The target was a bacterial DUF86 domain-containing protein, and its binder was a 74-residue helical minibinder.

Target sequence: MALKFDALKAGKLLAAFRQAQKRLQDLARLPKEEFLTDPDKIGSAKYHFIVAIEAAIDLSNHIIARNNLRIPEDYADTFRILGEAGIFPPEFVTTLIKMTRFRNRLVHIYWDVDSDTLYNILVNGLKDLDAYLKAMGKFFTGNKEEPYC

Starting binder sequence: MSSSDESDQEYFDSLIKEIEENLPKKNDPDEIRKYLKKVGKSIKELKKIDNSDAKYLLIYAGILVSYYEEVLSQ

Predicted starting complex, target first:
């Protein structure tokens, strides 16, 4: 009935996700030319996308393990499992799987991501990180508005 | 930045304080119930705020509520 999680571990993974998201939000506010011409900004965006996406995968895997759901075969399967459990709608699962593929591109040294493409993802893709938080918010705050007396 | 942004940040900081700093001492059921009542109000307020910081804090508050509800059920 109630989904289970370890409060300390979930909190640490959530904090890692939020810190990376915050850096990406700061980078997305830069003028396009300032971002595209600065290797440090480009490198920072790649790094923080990896951190945010991995933190989301790790938090999702924590939920899977704590609730004895099926064992995921890969990162994409992590999000399919939570979709099967009703935590994510099917169209959002598709979005999350695309994020895992993007993360795979970022970690491969010779499969570089074009800087214009990275900038596009930075300014247009932050809403998907926010949607992940929103979906997790619904999971973690169910009927928590009813205080104990 | 505007002065309303500064007031919004101060209000948000007060919600952080109630959730993260005013934890119940020991597992005293009365202290836990007082905490859960305050955080339940904070969750209602956080749901009205449409930004990433509020979404983050909302999840964290839910995590803490779930933890202390489990403690009370034991």
């Amino acid at each position: 009935m109630a989904l289970k999680f370890d409060a300390l571990k979930a909190g640490k993974l959530l904090a890692a996700f939020r810190q990376a998201q915050k850096r990406l939000q700061d980078l997305a506010r830069l003028p396009k030319e300032e971002f595209l011409t600065d290797p440090d900004k480009i490198g920072s965006a790649k790094y923080h996308f990896i951190v945010a996406i991995e933190a989301a995968i790790d938090l999702s895997n924590h939920i899977i393990a704590r609730n004895n759901l099926r064992i995921p075969e890969d990162y994409a399967d992590t999000f399919r499992i939570l979709g099967e459990a009703g935590i994510f709608p099917p169209e959002f699962v598709t979005t999350l799987i695309k994020m895992t593929r993007f993360r795979n591109r970022l970690v491969h040294i010779y499969w570089d991501v074009d800087s214009d493409t990275l900038y596009n993802i930075l300014v247009n893709g932050l809403k998907d990180l926010d949607a992940y938080l929103k979906a997790m918010g619904k999971f973690f705050t169910g009927n928590k508005e009813e205080p104990y007396c | 930045m505007s002065s309303s942004d500064e007031s919004d940040q101060e209000y948000f900081d007060s919600l952080i304080k109630e959730i993260e700093e005013n934890l119940p001492k020991k597992n005293d059921p009365d202290e836990i119930r007082k905490y859960l009542k305050k955080v339940g109000k904070s969750i209602k307020e956080l749901k009205k705020i449409d930004n990433s910081d509020a979404k983050y804090l909302l999840i964290y508050a839910g995590i803490l509520v779930s933890y202390y509800e489990e403690v009370l059920s034991q």

The site lay mainly on helices near the two ends of the target chain. Target residues Phe5, Ala7, Ala10, Gly11, Leu14, Leu133, Met136, Gly137 and Phe140 formed a largely nonpolar surface, bordered by Arg18, Gln25, Asp130 and Lys134. The binder laid helix 3 across it, while helix 2 reached the target's tail around Glu145 and Tyr148.

All structures and effects on binding described here were computed, not measured. Each mutant was compared with its parent, the best design up to that point.

## Mutant 1: Y60M/S66H

The Y60M/S66H mutant outperformed the starting design in predicted binding and became the parent. On binder helix 3, Tyr60 had rested against target Gly11, whereas Met60 met the hydrophobic side chain of target Leu14. Binder His66 kept serine's contact with target Phe5 and traded a hydrogen bond to target Lys144 for one to the Phe5 backbone. Either swap may have outweighed the loss of binder Lys55's salt bridge to target Asp130.

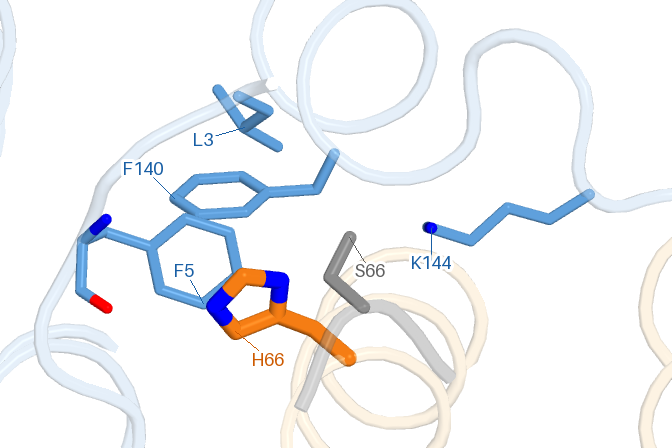
S66H beside target Phe5, Phe140 and Lys144, with the old side chain in gray, the new one in orange and target residues in blue. Here and below, any dashes link polar atoms that lie close in one sampled model; only those that persist from model to model count as bonds in the text.

## Mutant 2: D53F

The takeaway for D53F was that predicted binding deteriorated. Binder Asp53, early in helix 3, had formed a salt bridge with target Arg18, and phenylalanine could only lie against that arginine. Although binder Lys55 regained its bridge to target Asp130, the ring was apparently a poor substitute for the charge. Asp53 stayed.

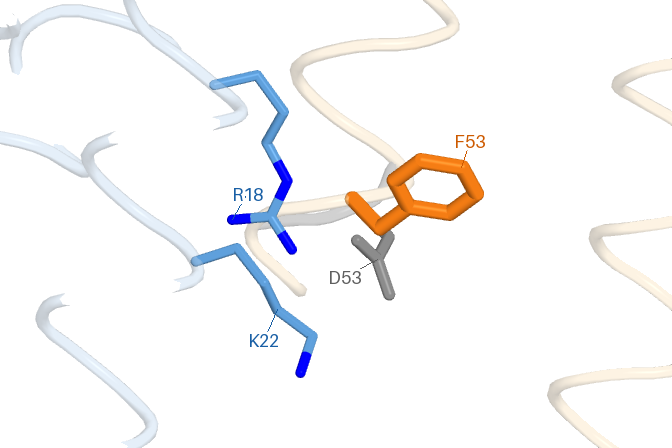
D53F with target Arg18 and Lys22.

## Mutant 3: I59G/I63T

Under I59G/I63T, modelled affinity went down, and the binder shifted to a different pose. Its two isoleucines had covered much of the nonpolar surface. Gly59 now only grazed the target around Leu14, while Thr63 touched target Leu14 and Phe140 but lost Phe5, Ala7 and Ala10. Reduced hydrophobic contact or glycine's tendency to loosen a helix could explain the decline. Neither swap was kept.

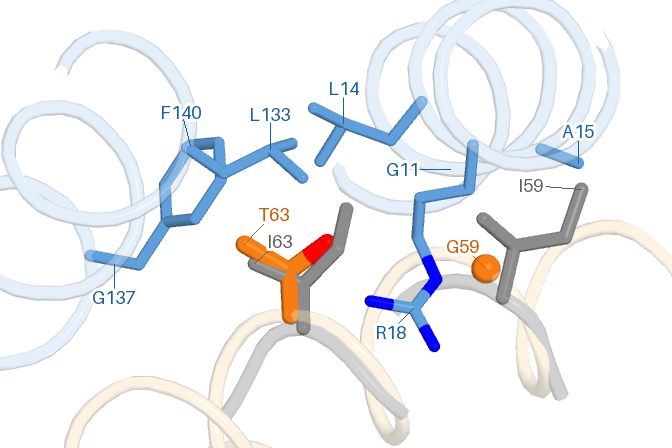
I59G/I63T near target Leu14 and Phe140, with the old binder laid onto the new pose.

## Mutant 4: M60D

M60D was worth a look because it severely impaired predicted binding. Binder Met60 had leaned on target Leu14, and with aspartate the binder could not be placed reliably. A carboxylate facing this nonpolar patch would probably shed water without gaining a charged partner. The parent kept Met60.

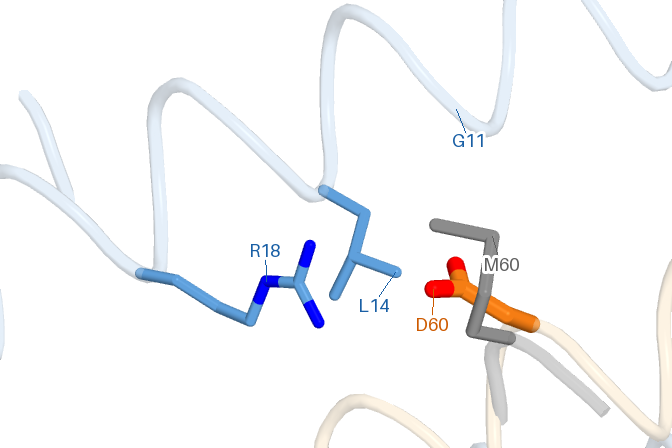
M60D with target Gly11, Leu14 and Arg18.

## Mutant 5: L58P/I59V

The L58P/I59V change badly hurt computed binding and was dropped. Binder Leu58 had touched target Gly137 and Thr141, beside the broad contact made by Ile59, but the mutant had no dependable pose. Proline lacks the backbone hydrogen that a helix needs and may have disrupted helix 3, although its effect was not separated from valine's.

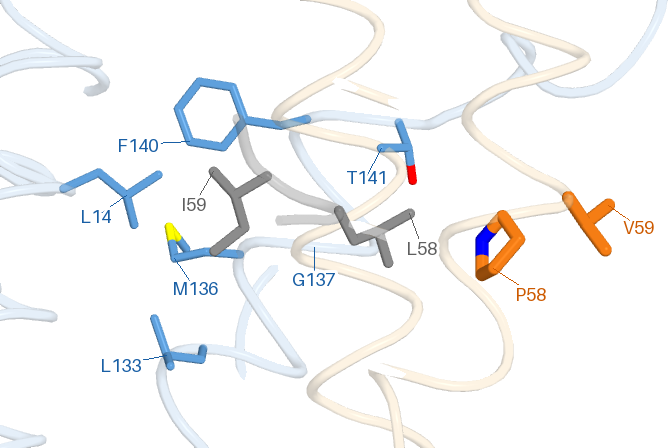
L58P/I59V laid onto the parent's pose, near target Leu14, Gly137 and Thr141.

## Mutant 6: L36K

Predicted affinity after L36K was greatly reduced. Leu36, on binder helix 2, had packed against target Tyr148, and with lysine no convincing complex emerged. The charge may have spoiled that hydrophobic contact or disturbed the binder's own packing. Leu36 was retained.

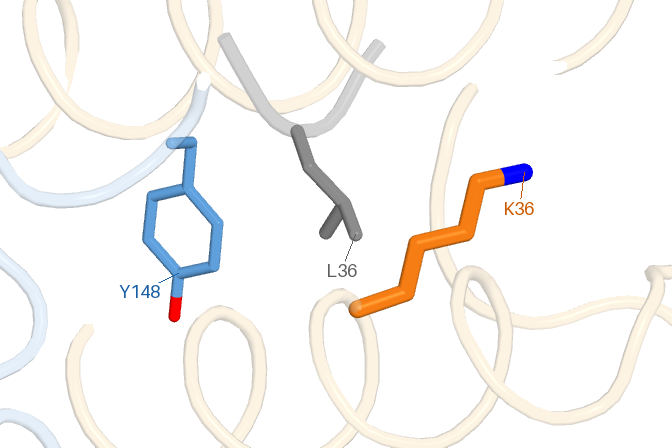
L36K laid onto the parent's pose, beside target Tyr148.

## Mutant 7: K55H/I59F

The K55H/I59F mutant far outperformed its parent in modelled binding, and both swaps were carried forward. Binder His55 kept lysine's contacts with target Leu133 and Lys134, adding packing and a hydrogen bond to target Asp130. Binder Phe59 covered much the same surface as isoleucine, leaving target Leu133 and reaching the target's own Leu59.

Nearby, binder Asp50 gained a salt bridge to target Lys134, and binder Ser52 moved a hydrogen bond from target Asp130 to Arg18. This rearranged polar border may have helped, but the comparison could not assign the gain to either swap.

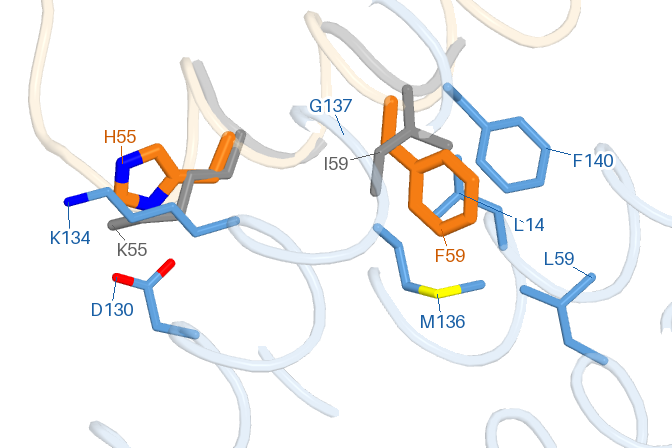
K55H/I59F among target Leu14, Leu59, Asp130, Lys134 and Phe140.

## Mutant 8: G62M

For G62M, the takeaway was that expected binding held steady. Gly62 on binder helix 3 had hardly reached the target, whereas methionine lay against target Phe140, Thr141 and Lys144. However, binder Ile43, Leu58 and Ile63 each lost a contact, so the added bulk seemed merely to redistribute the packing. Gly62 remained.

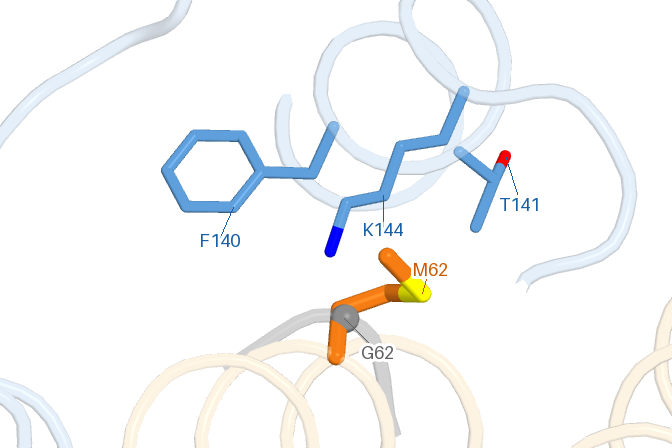
G62M with target Phe140, Thr141 and Lys144.

## Mutant 9: K37W

Under K37W, predicted affinity stayed about the same. Lys37 on binder helix 2 had touched target Tyr148, while tryptophan found no consistent partner. The lysine's contact therefore appeared to contribute little, and the parent stood.

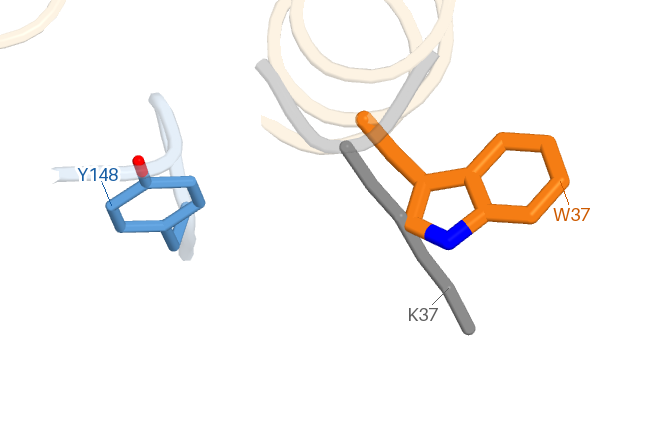
K37W with target Tyr148.

## Mutant 10: K37Q/K44Q

K37Q/K44Q merited a look because it scarcely moved computed binding. Binder Gln37 only brushed target Tyr148, and binder position 44 exchanged a faint contact with target Glu145 for one with Lys144. These two positive charges on helix 2 seemed dispensable, but the swaps were not adopted.

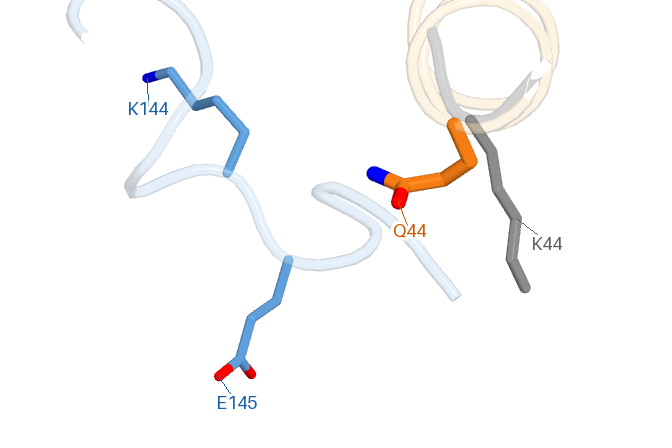
K44Q with target Lys144 and Glu145.

## Mutant 11: F59Y/I63F

The F59Y/I63F change hurt predicted binding severely and was discarded. Binder Tyr59 kept phenylalanine's partners and added target Leu133, while binder Phe63 lost target Ala7 but reached Gly11 and Leu59. The contacts alone did not explain the fall. Two large rings may have crowded the site, or the tyrosine hydroxyl may have been buried without a partner.

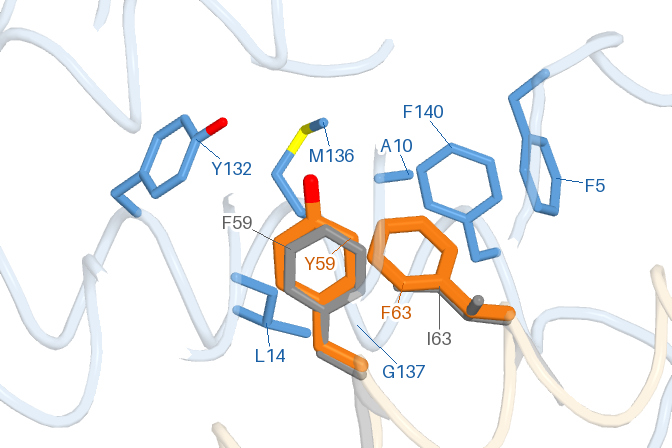
F59Y/I63F among target Phe5, Leu14, Tyr132, Met136 and Phe140.

## Mutant 12: I43K/D50Y

Modelled affinity after I43K/D50Y was sharply reduced, and no trustworthy pose remained. Ile43 on binder helix 2 had packed against target Thr141 and Glu145, and Asp50 in the following loop had paired with target Lys134. One swap put a charge at a packing position and the other removed a salt bridge, so either could have been responsible. Both were dropped.

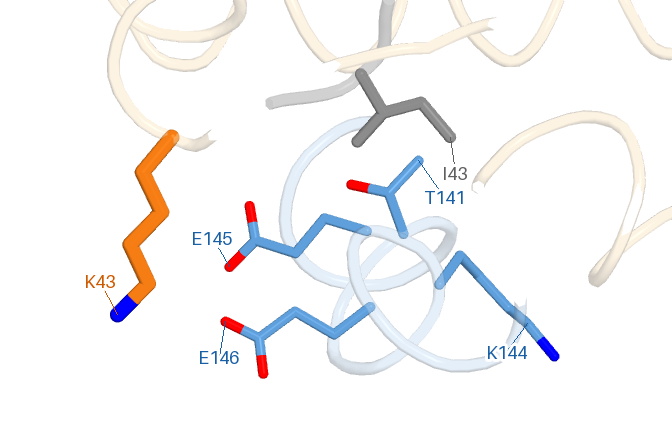
I43K laid onto the parent's pose, near target Thr141 and Glu145.

## Mutant 13: M60I/H66F

The M60I/H66F mutant underperformed the parent in predicted binding and was set aside. Binder Ile60 still touched target Leu14, and binder Phe66 kept target Phe5 while adding Lys4, so the contacts offered no clear cause. Isoleucine's branched shape or the loss of histidine's polar ring might have mattered.

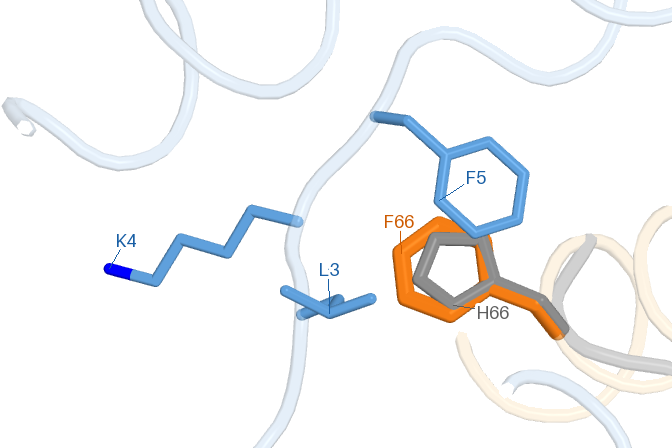
H66F with target Leu3, Lys4 and Phe5.

## Mutant 14: K37H/S52D

The takeaway for K37H/S52D was that computed binding held level. Binder Asp52 replaced serine's hydrogen bond to target Arg18 with a salt bridge and kept the bond to target Gln25. It also lay against target Asp130, where like charges may have offset the benefit. Binder His37 only skimmed target Tyr148. The parent was unchanged.

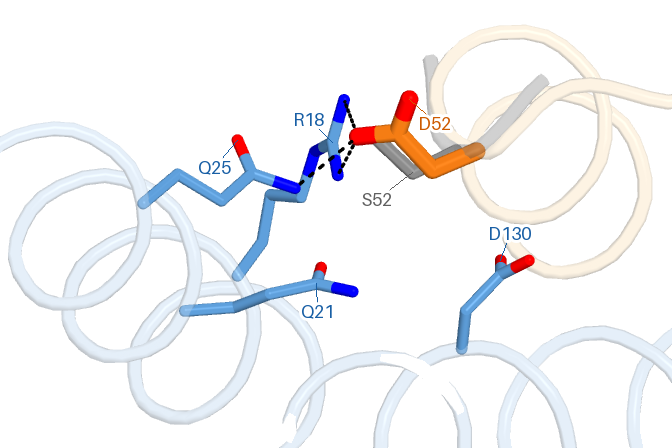
S52D with target Arg18, Gln21, Gln25 and Asp130.

## Mutant 15: F59I/E69K

Under F59I/E69K, expected affinity went down, and neither swap was kept. Binder Ile59 touched target Leu133 in place of target Leu59. Late in helix 3, binder Glu69 had made a salt bridge to target Lys144 and a hydrogen bond to target Tyr148, and lysine made neither. Several helix 2 contacts also vanished. Charge reversal plausibly loosened the hold on the target's tail, though it was not tested alone.

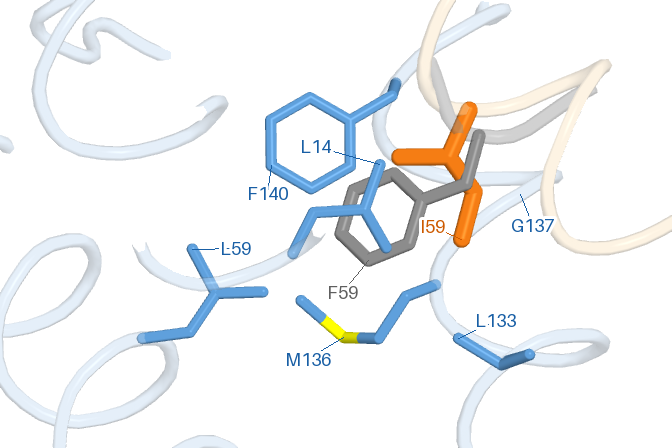
F59I with target Leu14, Leu59, Leu133 and Phe140.

## Mutant 16: I43N

I43N deserved a look because it impaired predicted binding. Binder Ile43 had rested on target Thr141 and Glu145, but asparagine made no lasting contact, and binder Leu58 also lost its hold on target Gly137 and Thr141. A hydrophobic residue here seemed to support its neighbour's packing as well as its own. Ile43 stayed.

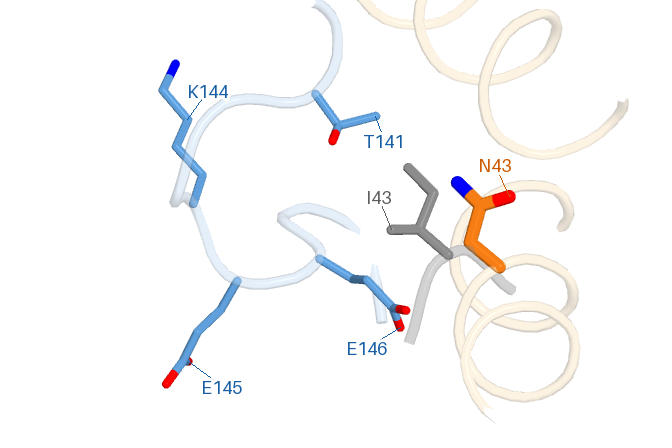
I43N with target Thr141, Lys144 and Glu145.

## Mutant 17: K44N/F59I

The K44N/F59I change was roughly neutral for modelled binding and was not carried forward. Binder Asn44 lost an already faint contact with target Glu145, and binder Ile59 again exchanged target Leu59 for Leu133. Unless K44N masked a loss, the ring at position 59 was unnecessary. That pointed indirectly to His55 for the gain in mutant 7 and to Lys69 for the decline in mutant 15.

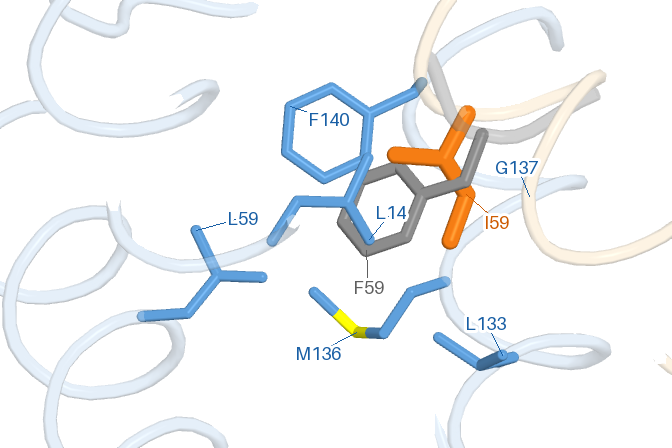
F59I among target Leu14, Leu59, Leu133, Met136 and Gly137.

## Mutant 18: F59A

Predicted affinity after F59A was improved, making this mutant the parent. Binder Ala59 retained target Leu14 and Met136 while giving up Leu59, Gly137 and Phe140. Meanwhile, binder Tyr56 gained contacts with target Ala15 and Leu133. A small, helix-favoring residue may have let helix 3 settle more comfortably, improving the overall fit even though it touched less of the target itself.

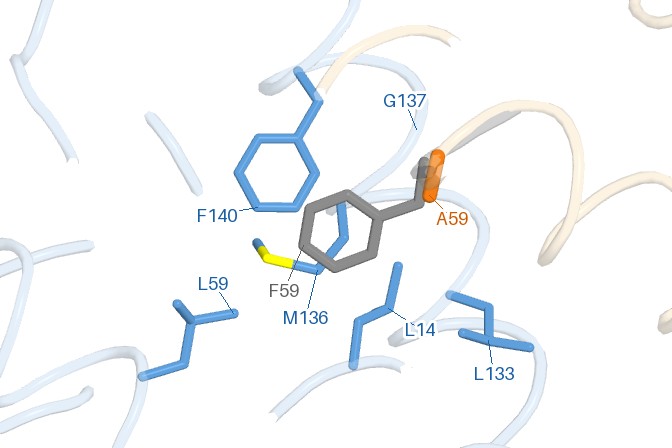
F59A with target Leu14, Leu59, Leu133, Met136 and Phe140.

## Mutant 19: I63D

The I63D mutant fell far short of the parent in predicted binding and was rejected. Binder Ile63 had nestled among target Phe5, Ala7, Ala10, Gly11, Leu14 and Phe140, and aspartate left the binder without a credible placement. As at position 60, the likely cost was burying a charge against a nonpolar surface.

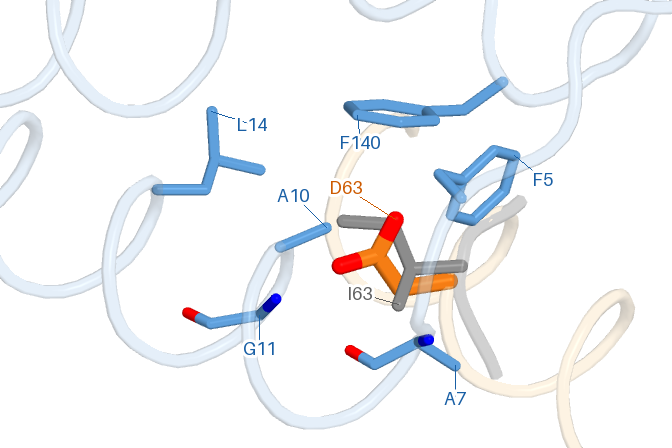
I63D laid onto the parent's pose, among target Phe5, Ala10, Leu14 and Phe140.

## What this target wants from a binder

The best design was mutant 18, which carried K55H/I59A/Y60M/S66H relative to the start. Its predicted binding was far better than the starting design's, and its interface was modelled with confidence.

Final binder sequence: MSSSDESDQEYFDSLIKEIEENLPKKNDPDEIRKYLKKVGKSIKELKKIDNSDAHYLLAMAGILVHYYEEVLSQ

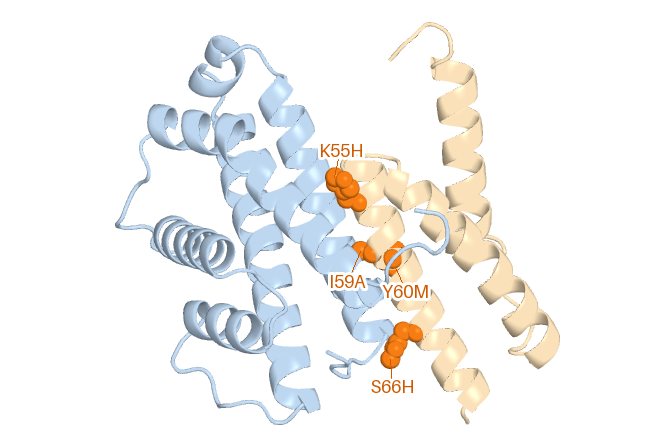
The final complex, with the target in pale blue, the binder in pale orange and side chains that differ from the start as orange spheres.

The predictions favored a helix with a closely fitted hydrophobic face. Binder Tyr56, Ala59, Met60 and Ile63 surrounded target Leu14, while binder Ile43 and Leu58 rested on target Thr141. Fit appeared to matter more than bulk, since alanine beat phenylalanine at position 59 and methionine added nothing at 62.

Around that face, they favored matched polar groups: binder Asp53 with target Arg18, binder Asp50 with target Lys134, binder His55 with target Asp130, and binder His66 with the backbone of target Phe5. Of these, only Asp53 was tested alone. Keeping binder Glu69 also seemed preferable, whereas binder positions 37 and 44 tolerated every swap tried.

The predictions argued most clearly against aspartate at binder positions 60 and 63 and lysine at 36, and less strongly against asparagine at 43. Paired swaps also cautioned against proline within helix 3, large rings at both 59 and 63, and trimming those two positions to glycine and threonine.